# Reading an antibody interface on a bacterial ABM domain protein

A phenylalanine sits on a helix of this bacterial ABM domain-containing protein, an oily ring in a neighborhood of glutamates and arginines. That mixed surface, together with the strand and loops beside it, is the site for the antibody Fv variants compared here.

The target sequence: MTSALIARYHVVPGNAARVEDALRAMAERVKADEPACLIYNANVDPDNENLYCLYEVYTDEDAVAAHRETPHFKEFIESIIVPVLEKRERELYRQVIG

The starting heavy and light variable domains: VH: QVQLVQSGAEVKKPGASVKVSCKASGYTFTAFDINWMRQAPGQGLEWMGWINTHSGDTTYADKFQGRVTFTLDTSISTAYMELSRLRSDDTAVYYCARELKGWDGYLDYWGQGTLVTVSS VL: DVVMTQSPLSLPVTLGQPASISCRSSQSLRKPNRLIELHWYLQKPGQSPQLLIYLVKQRASGVPDRFSGSGSGTDFTLKISRVEAEDVGVYYCMQSSNEPYTFGQGTKLEIK

Computed backbone of the complex, before any changes:
């Protein structure tokens, strides 16, 4: 079942450039190494430079879980991004029209 | 390579306190929250709460509120659990385990456990 | 608090035979827009618990494919297609959809 994930990264002020650089590298690795991730878009709130919105689409829930286990997740999300977040929120949806 | 190494076994008298350490290595300490569990002899697992390794914010299970304190020393990647006013039914193995912040709530690596024995 | 109930509590199994462990929650673990946060741990004799299955059906790194998880809502199952001697220990389900996190009572798997 195709799954859509929306995640919100609340970045500690002063860290947005570091987070965005890591997200750019992350997105490159996702495109190269995760064929089950159909969309991986990072967006920034136009009124809050420290709020990023990740829009991700996966072929199924197994692919959502596998994403966390990848070397690039550990390299960019775990080691660089998460330590400079105030919080992270996420929502999971079943895709009905793509 | 990910490891959580806990302090050694303790023997305490009723009314005393115990402080258990949990030293992390092989990963970015502040990317994961630390959860504490305990297991009385011959019994199941009981969640005690967790501490946010960035902010130091804590959540304690109601049963332990007022007797347990979680603290950190991030300079040495170490979490601590202190339990006060010990009773004999606090005899248990105490575990720390990590959870990636803002993710799916599973505990992927656990410490080896610390036996705390409370006896008169 | 969400009560997690496992059955059976004692599970003697012949080597090479299948095993099945049930875990039931006192309320639905399904949350709007969330993955179901139901996980399984194995505590081998004399060891700390180790993650076996996460998010109902995902095998942790290094876990053999003879282990599988399934379920939804309130009813969850761990299956072992062919039990091996190294599978001996106590199996716990845990939910993290609600605080406090709560564990089942444990199912002791042993070779008969």

Every structure and outcome below comes from computation, and none reflects a measured affinity. Residues are numbered sequentially along each chain, without an antibody numbering scheme.

In the starting model, CDR-H3 lies against target R68, F73, R88 and R90, while CDR-H1 covers target E78, S79, V82 and P83. On the light chain, CDR-L1 meets the target strand from E91 to Y93, and the CDR-L2 region faces the helix carrying target D62, A65 and E69. Each design makes one swap in the parent sequence, meaning the best design so far, and is judged against it.

## 1. Heavy A31V

Heavy A31V is predicted to be severely damaging. The parent's alanine, in CDR-H1, nestles against target E78, V82 and P83. With valine there, the antibody can no longer be placed reliably on the target. A likely reading is that the space fits a methyl group and has no room for a side chain that branches next to the backbone. Alanine stays.

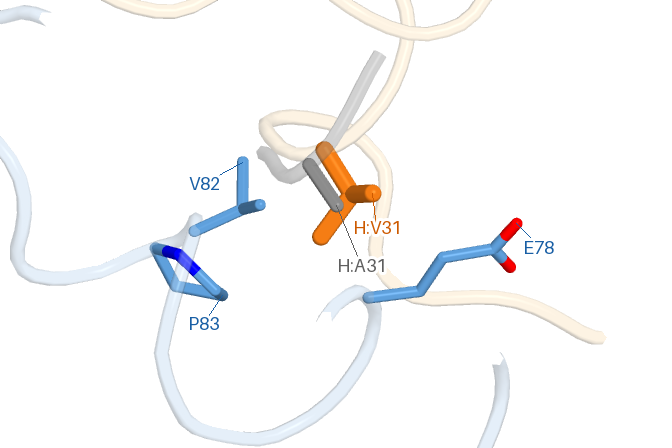
Heavy A31V beside target E78, V82 and P83, with the old side chain in gray, the new one in orange and target residues in blue. The close-ups each come from a single predicted structure, whose polar contacts are dashed; the description keeps to bonds found in a majority of the models.

## 2. Light L55M

Light L55M is computed to be neutral. Neither leucine nor methionine keeps a consistent contact with the target from this CDR-L2 position. Elsewhere, heavy D108 gains a salt bridge to target R68, but that brings no clear overall benefit, and the parent sequence is unchanged.

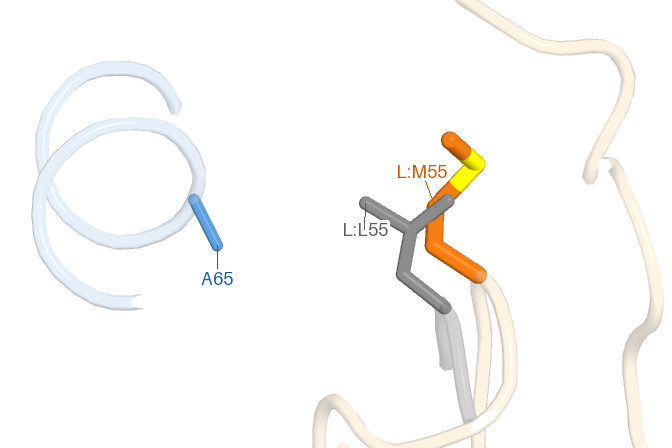
Light L55M, shown with target A65.

## 3. Heavy L100K

With heavy L100K, the antibody is expected to be a much weaker binder. Leucine in CDR-H3 rests against target R68 and F73, whereas the lysine design yields no dependable model of the complex. The swap probably spoils a nonpolar contact with the ring, and may also bring a positive charge too near the arginine. Leucine is kept.

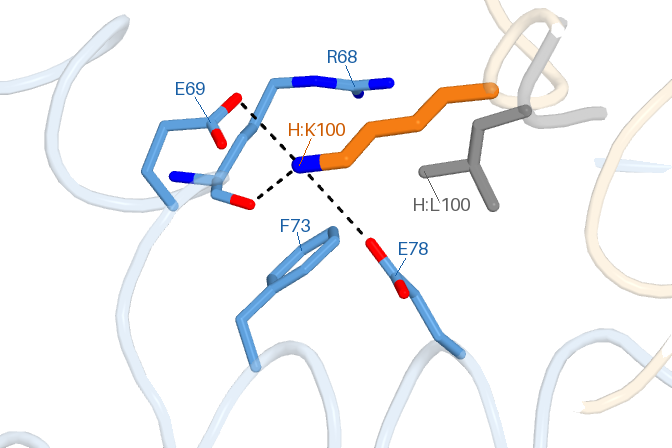
Heavy L100K among target R68, E69, F73 and E78.

## 4. Heavy W103K

The CDR-H3 swap heavy W103K is computed to be unfavorable. Tryptophan lies against target R68, F73 and R88, and with lysine the binding arrangement becomes uncertain. Repulsion from those arginines is a plausible cause, although this design alone cannot separate the arrival of a charge from the loss of the ring. The parent sequence stands.

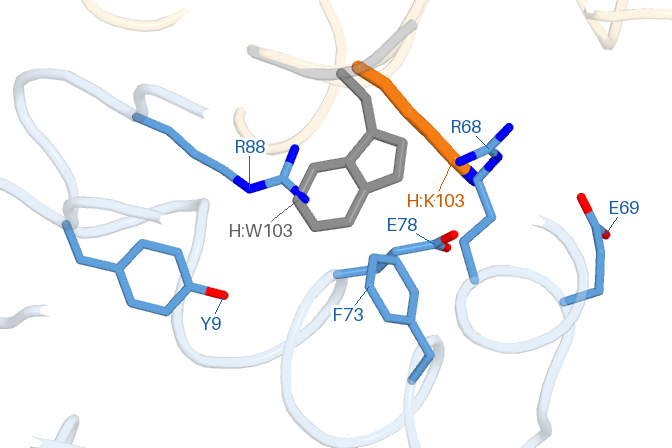
Heavy W103K with nearby target residues, including R68, F73 and R88.

## 5. Heavy W103G

Heavy W103G is predicted to be advantageous, and it enters the parent sequence. Glycine gives up the tryptophan's packing against target R68, F73 and R88, and only grazes target R88 and R90, so direct contacts do not explain the gain. Perhaps the loop settles better with less bulk and more backbone freedom. Since the ring is dispensable, the lysine's trouble probably lies in its own length and charge.

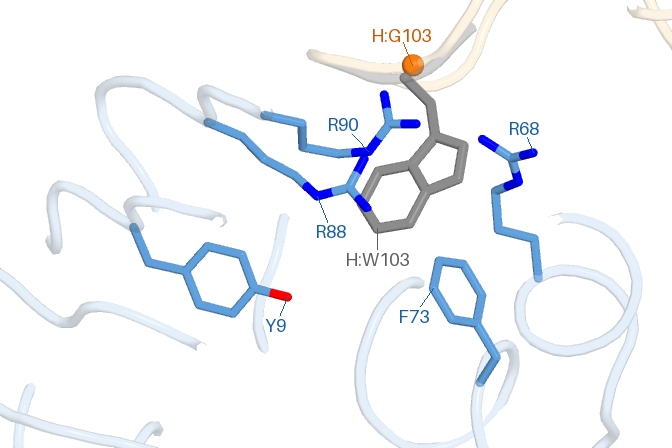
Heavy W103G near target Y9, R68, F73, R88 and R90.

## 6. Light L35Y

The design carrying light L35Y is expected to be a stronger binder. In the current parent, this CDR-L1 leucine contacts target E61 and L92. Tyrosine keeps both and also reaches target V64, while nearby light N33 gains a hydrogen bond to the backbone of target L92. The larger ring seems to fill the space between helix and strand more completely. The swap is carried forward.

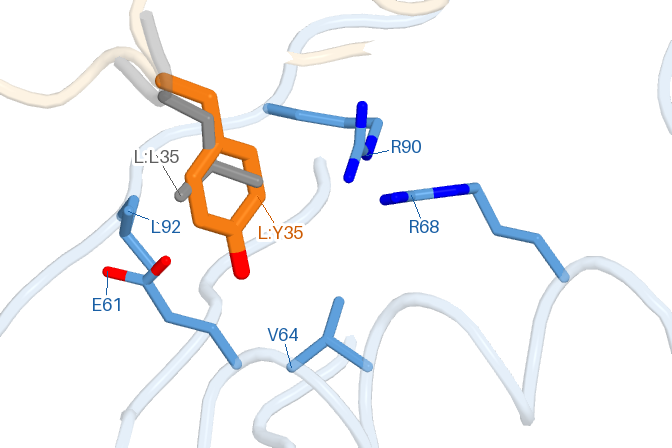
Light L35Y with surrounding target residues, including E61, V64 and L92.

## 7. Heavy A31I

Heavy A31I is computed to be strongly unfavorable. Alanine's close fit against target E78, V82 and P83 gives way to a complex too uncertain to interpret. Isoleucine, like valine, branches at its first side-chain carbon, and their shared outcome suggests crowding. Extra hydrophobic surface can help only where there is room for it, and alanine remains.

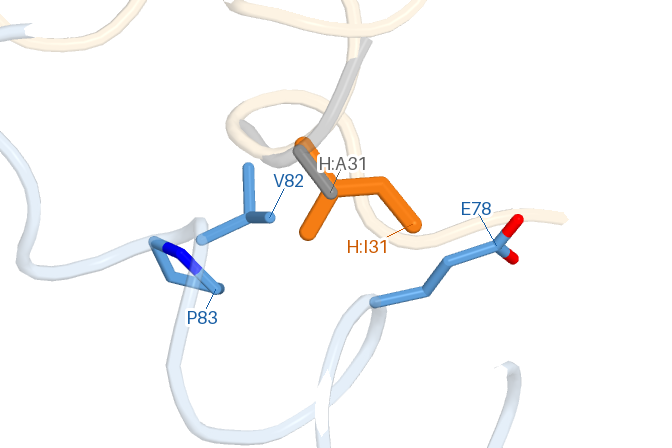
Heavy A31I next to target E78, V82 and P83.

## 8. Light Y54Q

Light Y54Q, in the framework, is predicted to be damaging and is not kept. Tyrosine hydrogen-bonds to target E69, while glutamine merely brushes target R68, perhaps because it is too short to reach the glutamate. Contacts shift elsewhere too. Heavy Y106 gains a hydrogen bond to target R68, but light Y35 loses its packing against target E61 and V64, and light N33 loses its added bond to the backbone of target L92.

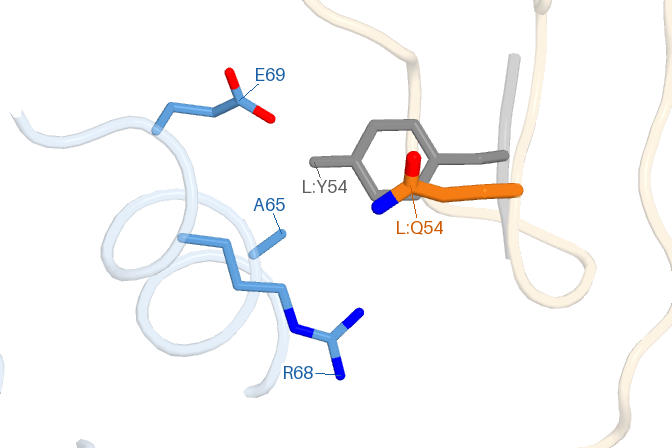
Light Y54Q facing target A65, R68 and E69.

## 9. Light N33F

Light N33F is predicted to be tolerated, with no clear gain. Both residues lie against target E91 and Y93 and form a backbone-to-backbone hydrogen bond with target L92. Phenylalanine cannot make asparagine's additional side-chain bond to that backbone, yet the design fares about as well. This suggests that main-chain pairing and packing matter more here than the amide. The parent sequence keeps asparagine.

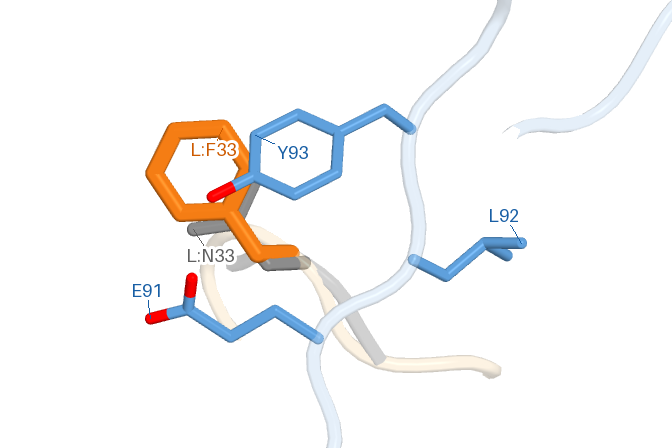
Light N33F alongside target E91, L92 and Y93.

## 10. Heavy H54L

In CDR-H2, heavy H54L is computed to be favorable and joins the parent sequence. Histidine makes only glancing contact with target V12, P83 and L85. Leucine touches the same residues just as lightly, and also skims target E86. An aliphatic side chain may suit this mostly nonpolar patch better than a polar ring, but such faint contacts offer little firm explanation.

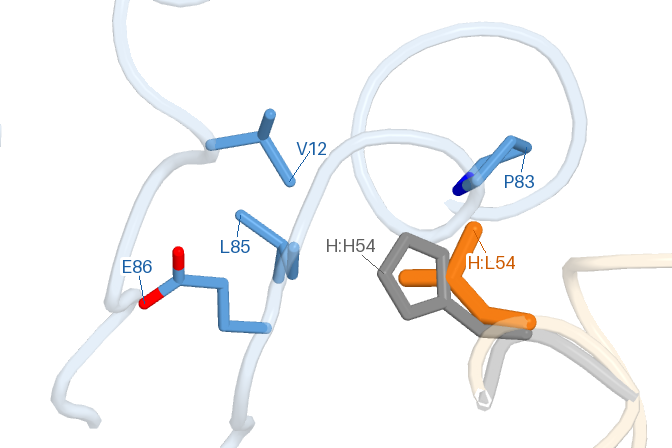
Heavy H54L near target V12, P83, L85 and E86.

## 11. Heavy L100D

Heavy L100D is expected to give a far weaker binder. Leucine now packs against target F73 alone, and replacing it with aspartate leaves no trustworthy placement of the antibody. A negative charge might look attractive with target arginines nearby, but both signs of charge have now fared badly. Loss of the hydrophobic contact is the likelier common cause, and leucine stays.

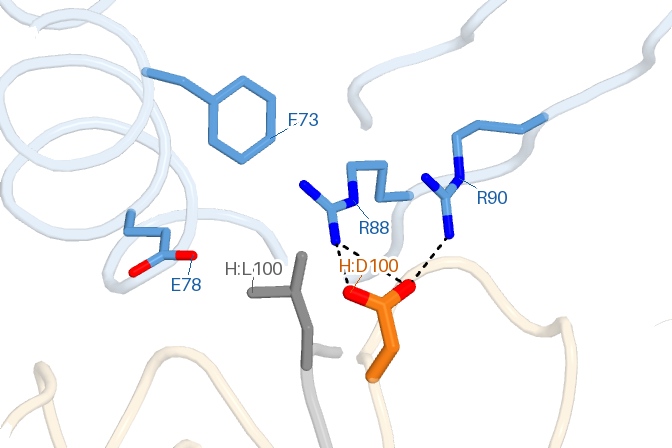
Heavy L100D with target F73, E78, R88 and R90.

## 12. Light E99D

Light E99D is computed to make essentially no difference. This CDR-L3 position has no lasting contact with the target as either glutamate or aspartate. Shortening the side chain while keeping its charge appears to leave the interface alone, and the parent sequence stays as it is.

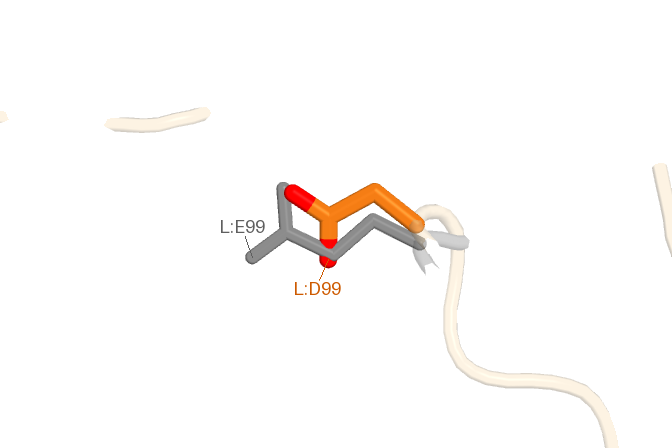
Light E99D, with no target residue close enough to be drawn.

## 13. Light Y54K

The swap light Y54K is predicted to be tolerated, though it does not displace the parent. Tyrosine in the current model only skims target A65, R68 and E69. Lysine forms a salt bridge with target E69 but sits near the positive charge of target R68. Light Q58 also loses its hydrogen bond to target D62, and light N33 its side-chain bond to target L92. Gains and losses seem to cancel, and reaching the glutamate may be what separates lysine from glutamine.

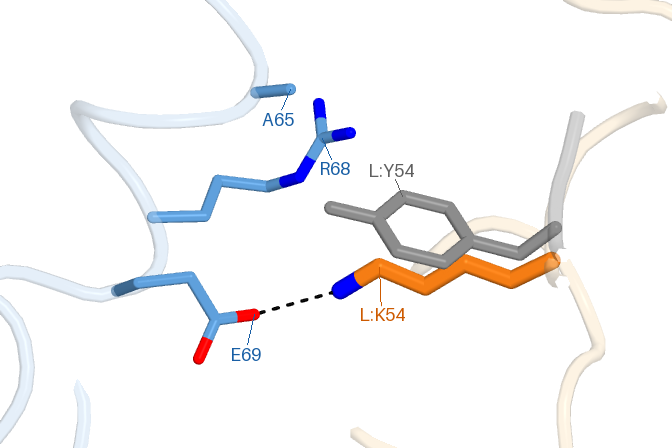
Light Y54K opposite target A65, R68 and E69.

## 14. Heavy G102T

Heavy G102T is predicted to be highly damaging. This CDR-H3 glycine hydrogen-bonds through its backbone to target R88. Threonine instead packs against that arginine and bonds to its main chain, while light N33 loses its side-chain bond to target L92. The new contacts look reasonable and do not account for so large a drop. One possibility is that the loop needs a shape that glycine adopts most easily. Glycine is retained.

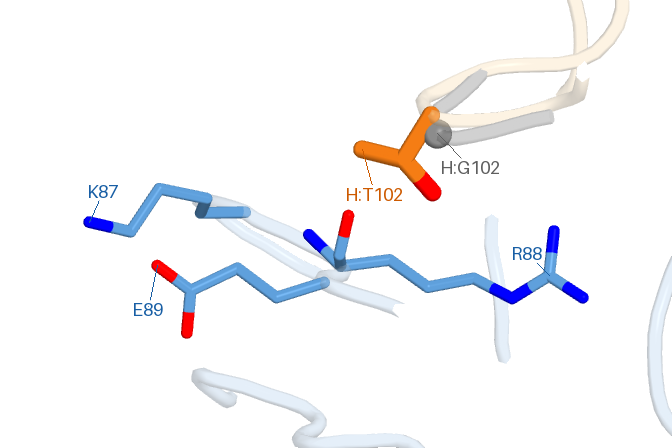
Heavy G102T beside target K87, R88 and E89.

## 15. Heavy L100N

For heavy L100N, the result is computed to be very unfavorable. Leucine's contact with target F73 is replaced by an unreliable model of the whole complex. Asparagine is uncharged and close to leucine in size, so charge alone cannot explain the pattern at this position. Lysine, aspartate and asparagine all point to a need for nonpolar surface against the ring. The parent keeps leucine.

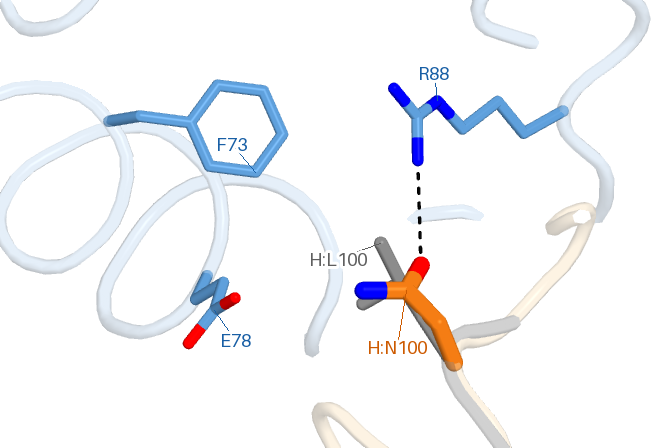
Heavy L100N near target F73, E78 and R88.

## 16. Heavy G102D

A weaker binder is expected from heavy G102D, though the drop is smaller than with threonine. In place of glycine's backbone bond to target R88, aspartate bonds to that residue's main chain, packs against it and makes a backbone hydrogen bond to target R90. Light N33 again loses its side-chain bond to target L92. The nearby arginines may soften the cost of an acidic side chain, but glycine still seems to fit best and is kept.

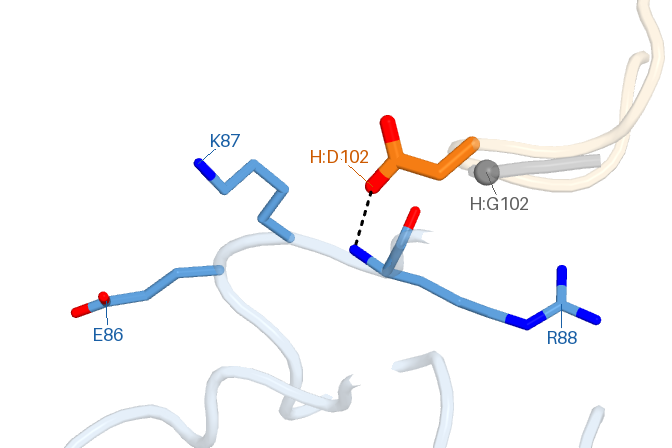
Heavy G102D beside target E86, K87 and R88.

## 17. Heavy L54F

Heavy L54F is computed to be unfavorable, so it is not carried forward. Where leucine lightly touches target V12, P83, L85 and E86, phenylalanine presses against target V12 and E86. Closer contact does not make a better design here. The rigid ring may be too bulky to sit at this spot without disturbing the fit elsewhere.

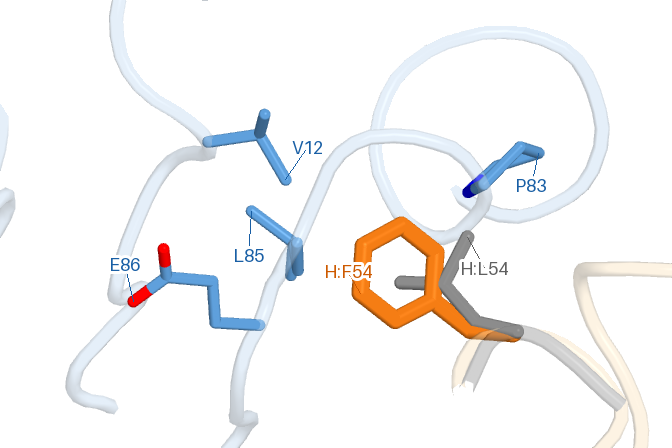
Heavy L54F with target V12, P83, L85 and E86.

## 18. Heavy L54I

Heavy L54I is predicted to be damaging, and leucine remains. Isoleucine settles against target P83, replacing leucine's light touch across target V12, P83, L85 and E86. The two side chains are isomers of similar hydrophobicity, so the position of the branch probably matters, although the contacts do not show why.

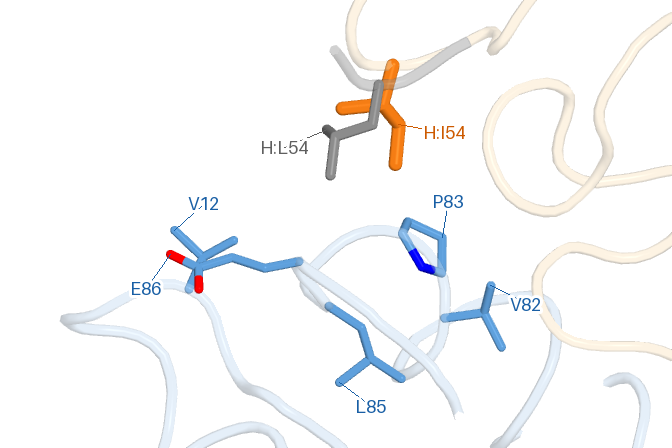
Heavy L54I among target V12, V82, P83, L85 and E86.

## The best design and what the target wants

The best design of the series combines heavy H54L/W103G with light L35Y: VH: QVQLVQSGAEVKKPGASVKVSCKASGYTFTAFDINWMRQAPGQGLEWMGWINTLSGDTTYADKFQGRVTFTLDTSISTAYMELSRLRSDDTAVYYCARELKGGDGYLDYWGQGTLVTVSS VL: DVVMTQSPLSLPVTLGQPASISCRSSQSLRKPNRYIELHWYLQKPGQSPQLLIYLVKQRASGVPDRFSGSGSGTDFTLKISRVEAEDVGVYYCMQSSNEPYTFGQGTKLEIK

It is expected to be a much stronger binder than the starting design, and its interface is modelled with confidence.

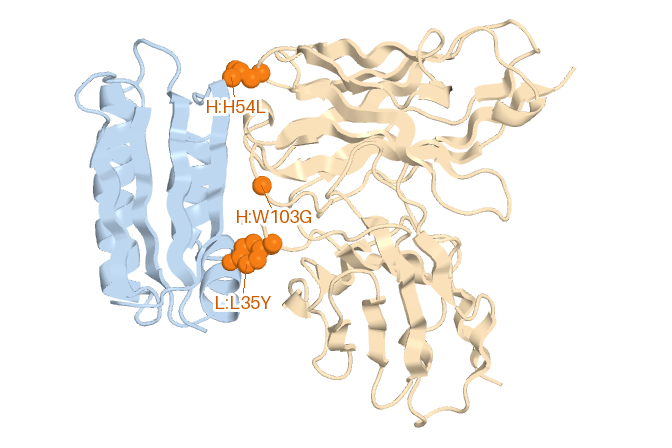
The whole final complex, with the target in pale blue, the binder in pale orange and the side chains that differ from the start as orange spheres.

The predictions favor a CDR-H3 that combines a hydrophobic contact with a lean loop. Heavy L100 rests on target F73, and every polar or charged replacement tried is very costly. Glycine is preferred at heavy positions 102 and 103, with the backbones of heavy K101 and G102 bonding to target R88. Heavy D104 forms salt bridges with target R68 and R90, though no swap tests its contribution.

Around that loop, the models prefer a small alanine at heavy 31 against target E78, V82 and P83, leucine at heavy 54, and tyrosine at light 35 against target E61 and L92. Light 33 pairs its backbone with target L92 and accepts either asparagine or phenylalanine. Light 54 does best with a side chain able to reach target E69, such as tyrosine or lysine. Light K57 and Q58, also untested, offer polar partners to target E61 and D62.

The predictions argue against branched bulk at heavy 31, polarity at heavy 100, threonine or aspartate at heavy 102, lysine at heavy 103, rings or isoleucine at heavy 54, and glutamine at light 54. On this surface they favor side chains that match the available space, even when a larger one would make more contact.